# Side-chain replacements in an antibody Fv against 5-carboxymethyl-2-hydroxymuconate isomerase

The target is 5-carboxymethyl-2-hydroxymuconate isomerase from Pseudomonadota.

Target sequence (residues cited without a prefix): MPHCVIECPAELAQAPQIMPLMQAVHQAAVASGLFETPDIKVRVLPSAHYLVGGQPDAFVHVTTHILAGRSEQQKKQLADAVARAACAQLPQVAMITSEVRDIQREAYSNRRQAMAG

Starting Fv (heavy chain H: and light chain L:, each numbered sequentially): VH: EVKLVESGGGLVKPGGSLKLSCTASGITFRYGAMSWVRQIPEKRLEWVASIVLGFLLLYPDSVKGRFTISRDNVRNILYLQMSSLRSEDTALYYCARGLSLDYWGQGTLVTVSS VL: DIVMTQAAFSNPVTLGTSASISCRSTKSVVNFFGETQLYWYLQKPGQSPQLLIYQLSNRASGVPDRFSSSGSGTDFTLRISRVEAEDVGVYYCAQGIEYLWTFGGGTKLEIK

All structures and binding effects described here are computed, not measured.

## H:L99→F

H:L99, in CDR-H3 of the starting design, only grazes E11. With phenylalanine in its place, predicted affinity is essentially unchanged. The ring packs on Q14, but the hydrogen bond from L:N31 to Q14 disappears and other contacts rearrange, so gains and losses may cancel. The starting design remains the incumbent, the best design so far.

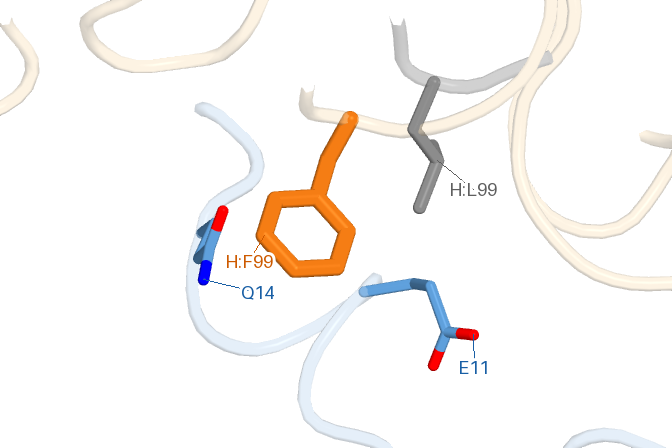
H:L99→F beside E11 and Q14, with the old side chain gray, the new one orange and target residues blue. In every panel, a dashed line is a polar contact in that particular model; the text counts only contacts that most of the models share.

## L:E98→W

L:E98, in CDR-L3, packs against P16. The tryptophan mutant is predicted to bind more tightly and becomes the incumbent. The indole keeps P16 and extends over Q14, A15, I18 and M19. This largely nonpolar, mostly helical patch probably suits a broad ring better than a carboxylate, enough to outweigh a lost salt bridge between H:R30 and D57.

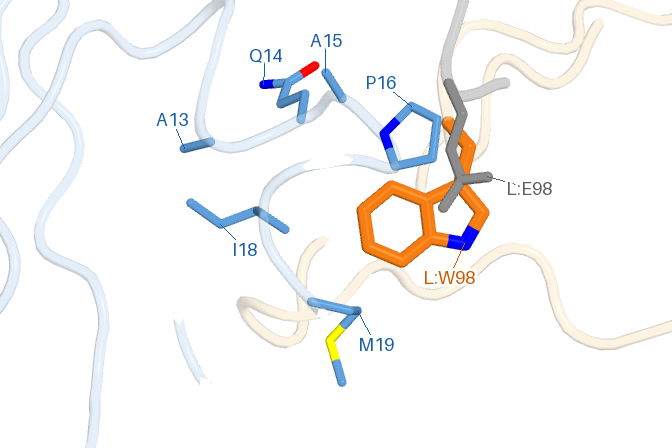
L:E98→W with target residues A13 to P16, I18 and M19.

## H:R30→H and H:L53→W

H:R30, in CDR-H1, now only brushes Q55 and D57, while H:L53, in CDR-H2, rests on P9, E11, L12 and A58. Predicted affinity falls when both are replaced, and the incumbent stands. H:H30 makes no steady contact. H:W53 keeps the leucine's partners, reaches D57 and hydrogen-bonds to Y50. The added contacts do not explain the decline, and neither replacement can be blamed alone.

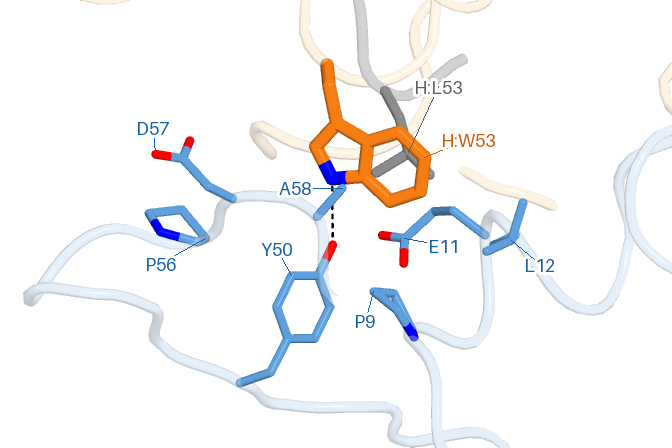
H:L53→W among P9, E11, L12, Y50 and P56 to A58 of the target.

## H:L53→R

Here the leucine lying on P9, E11, L12 and A58 is replaced on its own. The mutant is predicted to bind more weakly and is dropped. Arginine forms a salt bridge with E11 and hydrogen bonds to Y50 and the P56 backbone, but it leaves P9, L12 and A58, and the pose shifts. The new polar bonds apparently do not make up for the leucine's compact, nonpolar fit.

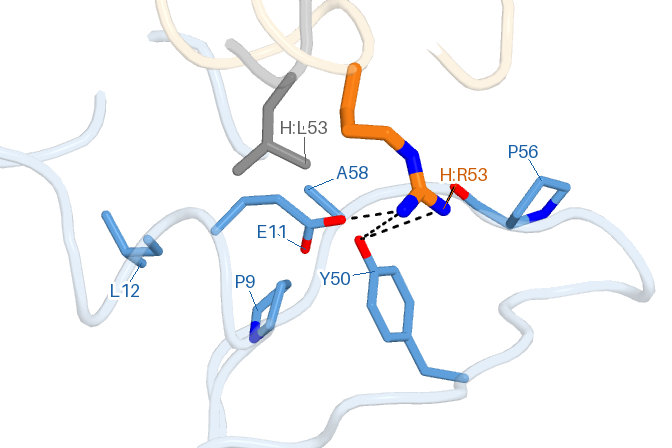
H:L53→R with target residues P9, E11, L12, Y50, P56 and A58.

## H:Y31→F and L:F33→Y

H:Y31, in CDR-H1, touches P56, and L:F33, in CDR-L1, lies against A13, V44 and P46. With one hydroxyl removed and another added, predicted affinity rises, and both replacements are carried forward. H:F31 contacts D57 as well as P56. L:Y33 gives up P46 but keeps A13 and V44 and hydrogen-bonds to the A13 backbone. That bond is a plausible contributor, although the effects of the two replacements cannot be separated.

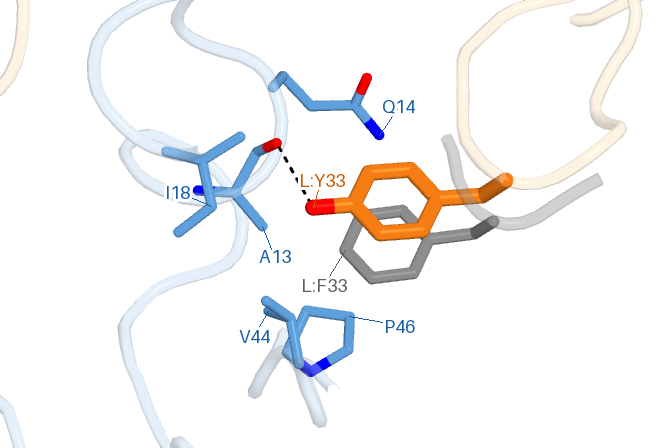
L:F33→Y near A13, Q14, I18, V44 and P46 of the target.

## L:W98→Q

L:W98 covers Q14, A15, P16, I18 and M19. Glutamine here lowers predicted affinity, so the tryptophan stays. The smaller, polar side chain holds only A15 and P16, and L:F32 also loses M19 and M22. Reduced cover of this hydrophobic surface is the likely cause.

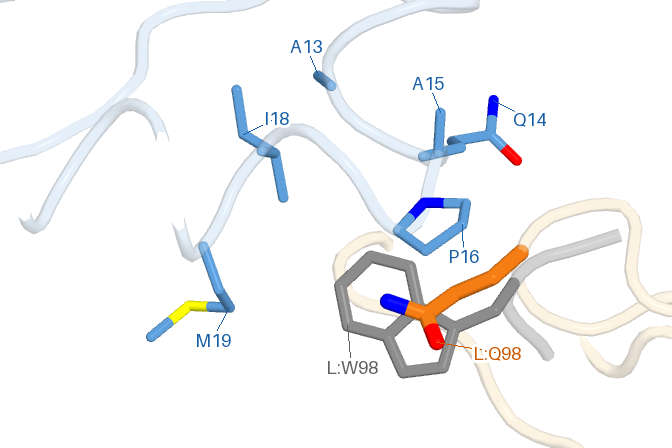
L:W98→Q against target residues A13 to P16, I18 and M19.

## H:A33→P

H:A33, in CDR-H1, makes only marginal contact with E11. The proline mutant is predicted to bind more weakly and is not kept. Proline does pack on E11, but H:F31 loses D57. Its ring restricts the backbone and removes an amide hydrogen, which may disturb the loop.

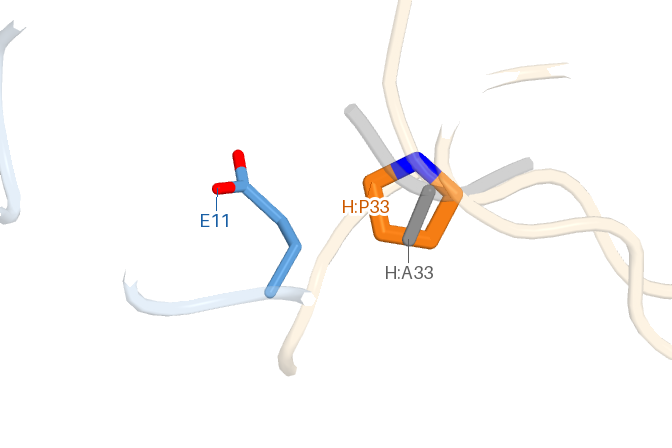
H:A33→P next to the target's E11.

## H:F31→Q and H:V52→T

H:F31 sits on P56 and D57, and H:V52, in CDR-H2, packs against E11. Predicted affinity falls sharply for the double mutant, leaving the incumbent in place. The mutant cannot be placed on the target with confidence, so its contacts are unknown. Both replacements make a nonpolar side chain polar and may undermine packing, but either or both could be responsible.

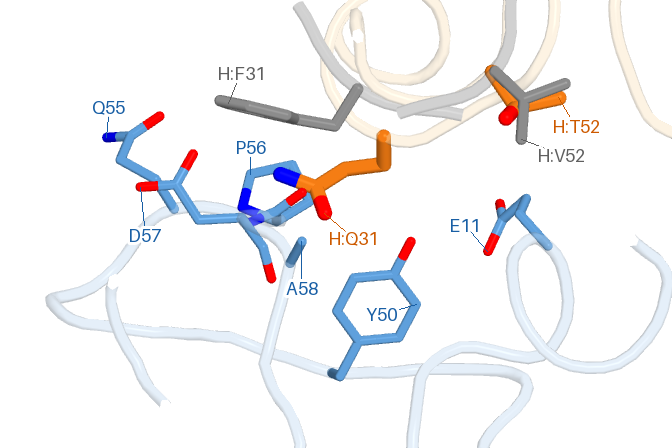
H:F31→Q and H:V52→T laid onto the incumbent's pose, with E11, Y50 and Q55 to A58.

## L:E35→S

L:E35, in CDR-L1, hydrogen-bonds to Q14. Shortening it to serine leaves predicted affinity about level, and the incumbent keeps its glutamate. Serine has no lasting contact with the target. The lost bond seems to be worth little, perhaps because water can satisfy the same groups.

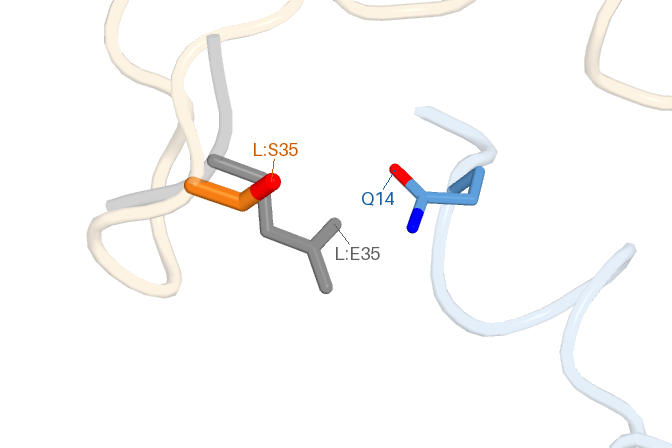
L:E35→S beside the target's Q14.

## H:L56→I

H:L56, in CDR-H2, packs on Q17. The isoleucine mutant is predicted to bind more tightly and takes over as the incumbent. Its partner is still Q17, so the contacts offer no explanation. A β-branched side chain may fit the surface better or steady the loop.

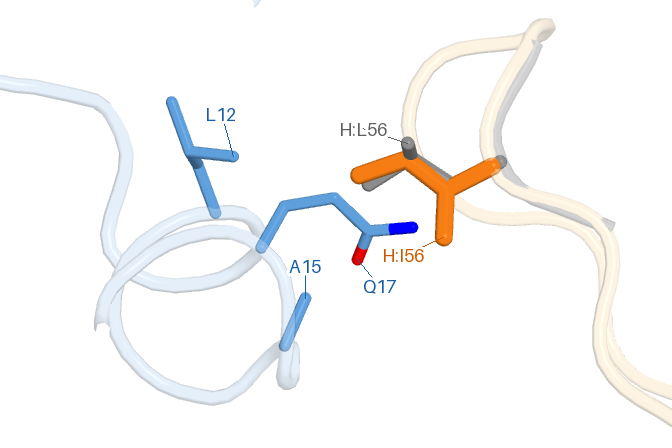
H:L56→I with target residues L12, A15 and Q17.

## L:W98→D

Aspartate replaces the tryptophan that spans Q14, A15, P16, I18 and M19. Predicted affinity falls, and the mutant is set aside. L:D98 reaches only P16, as the original glutamate did. Glutamate, glutamine and aspartate all trail tryptophan, which suggests that this site rewards a large hydrophobic surface.

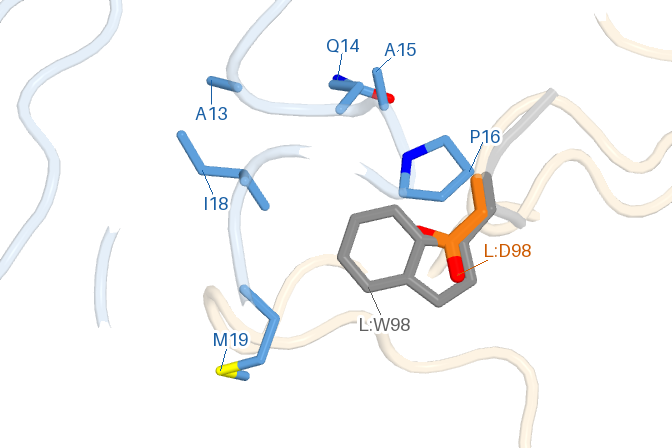
L:W98→D facing A13 to P16, I18 and M19 of the target.

## L:Y99→L

L:Y99, in CDR-L3, hydrogen-bonds to the E11 backbone and packs on E11, Q14 and A15. With leucine, predicted affinity rises, making this mutant the incumbent. L:L99 retains Q14 and A15 but loses E11 altogether, including the hydrogen bond. Contacts alone do not account for the gain; the bulky ring may have been crowding the site.

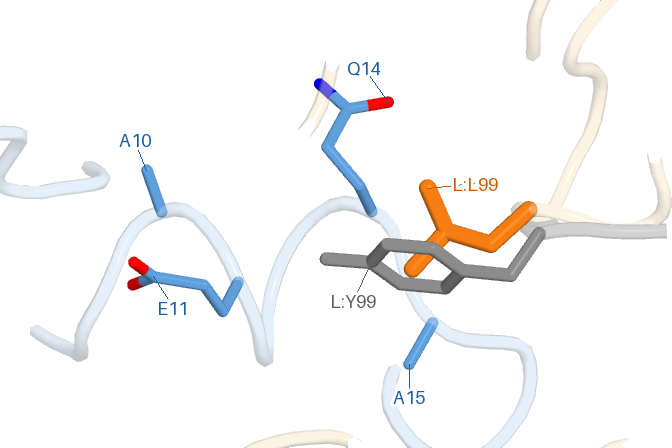
L:Y99→L with target residues A10, E11, Q14 and A15.

## H:G32→H

H:G32, in CDR-H1, lies just within reach of E11 and Y50. The histidine mutant is predicted to bind more weakly, so glycine is retained. Histidine finds no stable partner, and although H:R30 gains a hydrogen bond to Q55, Q14 loses its contacts with H:L99, L:N31 and L:E35. A bulky side chain here probably alters the loop or the way the Fv sits.

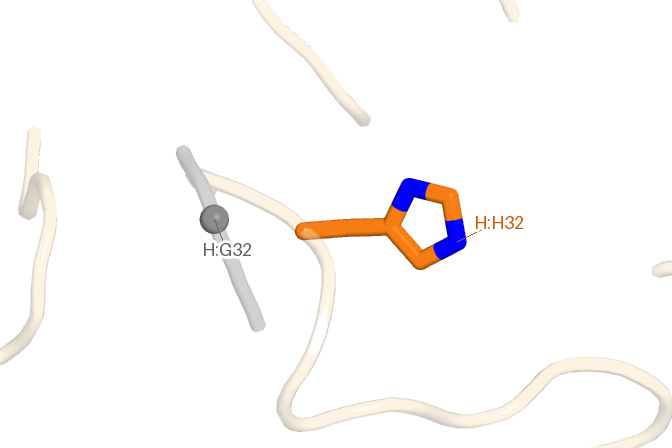
H:G32→H with the incumbent laid onto the mutant's pose, where no target residue is close enough to be drawn.

## L:L99→S

L:L99 rests on Q14 and A15. Serine makes little difference to predicted affinity, and leucine stays in the incumbent. L:S99 only skims Q14, so the leucine's packing appears dispensable. The earlier gain at this position therefore probably comes from removing tyrosine.

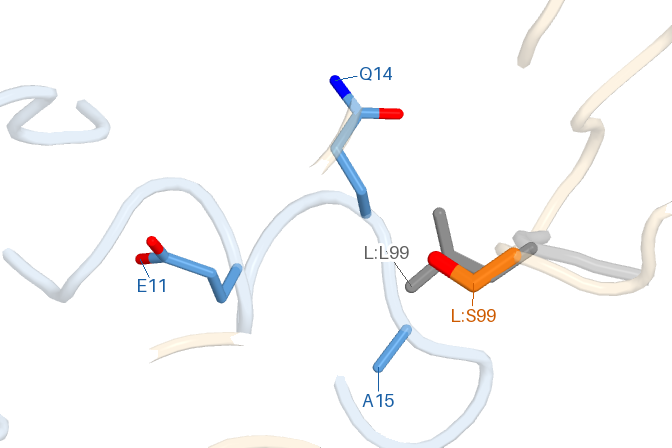
L:L99→S near E11, Q14 and A15 of the target.

## H:L99→F

In the incumbent, H:L99 packs on A10, E11 and Q14. Predicted affinity falls steeply with phenylalanine, and the mutant is discarded. The ring touches only E11. The same replacement is neutral in the starting design, where leucine hardly meets the target. It likely becomes costly once the leucine has a close fit to lose.

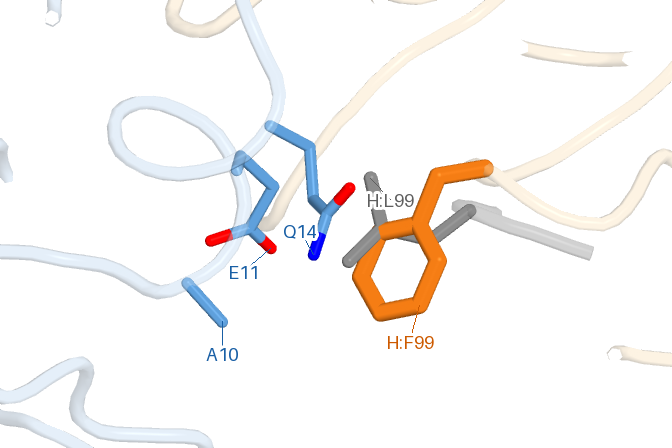
H:L99→F with target residues A10, E11 and Q14.

## The final design and what the target favors

The best design carries H:Y31→F, H:L56→I, L:F33→Y, L:E98→W and L:Y99→L. It is predicted to bind far more tightly than the starting Fv, and its modelled interface is confident.

Final Fv: VH: EVKLVESGGGLVKPGGSLKLSCTASGITFRFGAMSWVRQIPEKRLEWVASIVLGFILLYPDSVKGRFTISRDNVRNILYLQMSSLRSEDTALYYCARGLSLDYWGQGTLVTVSS VL: DIVMTQAAFSNPVTLGTSASISCRSTKSVVNFYGETQLYWYLQKPGQSPQLLIYQLSNRASGVPDRFSSSGSGTDFTLRISRVEAEDVGVYYCAQGIWLLWTFGGGTKLEIK

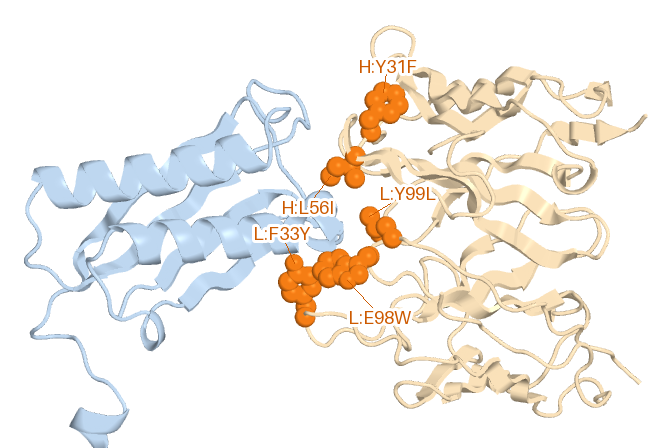
The final complex, with the target pale blue, the Fv pale orange and side chains that differ from the start as orange spheres.

The predictions favor mostly nonpolar packing along the largely helical stretch from A10 to M22. The clearest preference is for a broad aromatic residue, L:W98, over Q14 to P16, I18 and M19, with L:F32 alongside on M19 and M22. Aliphatic side chains suit the rest of the stretch: H:L53 on P9, E11, L12 and A58, H:L99 on A10, E11 and Q14, and H:I56 on A15 and Q17. H:V52 on E11, H:L58 on P16 and H:F55 on Q92 and V93 add further packing, though none is tested alone.

L:Y33 packs on V44 and bonds to the A13 backbone, but it is favored only as part of a pair with H:F31. L:N31 and L:E35 hydrogen-bond to Q14, and the glutamate appears expendable. At L:99, either leucine or serine serves, and leucine is preferred to tyrosine.

The predictions argue against smaller polar or acidic residues at L:98, arginine at H:53, phenylalanine at a well-packed H:99, histidine at H:32, proline at H:33, and polar replacements at H:31 and H:52 together. On this surface, an added hydrogen bond or salt bridge is not expected to help if it costs nonpolar fit.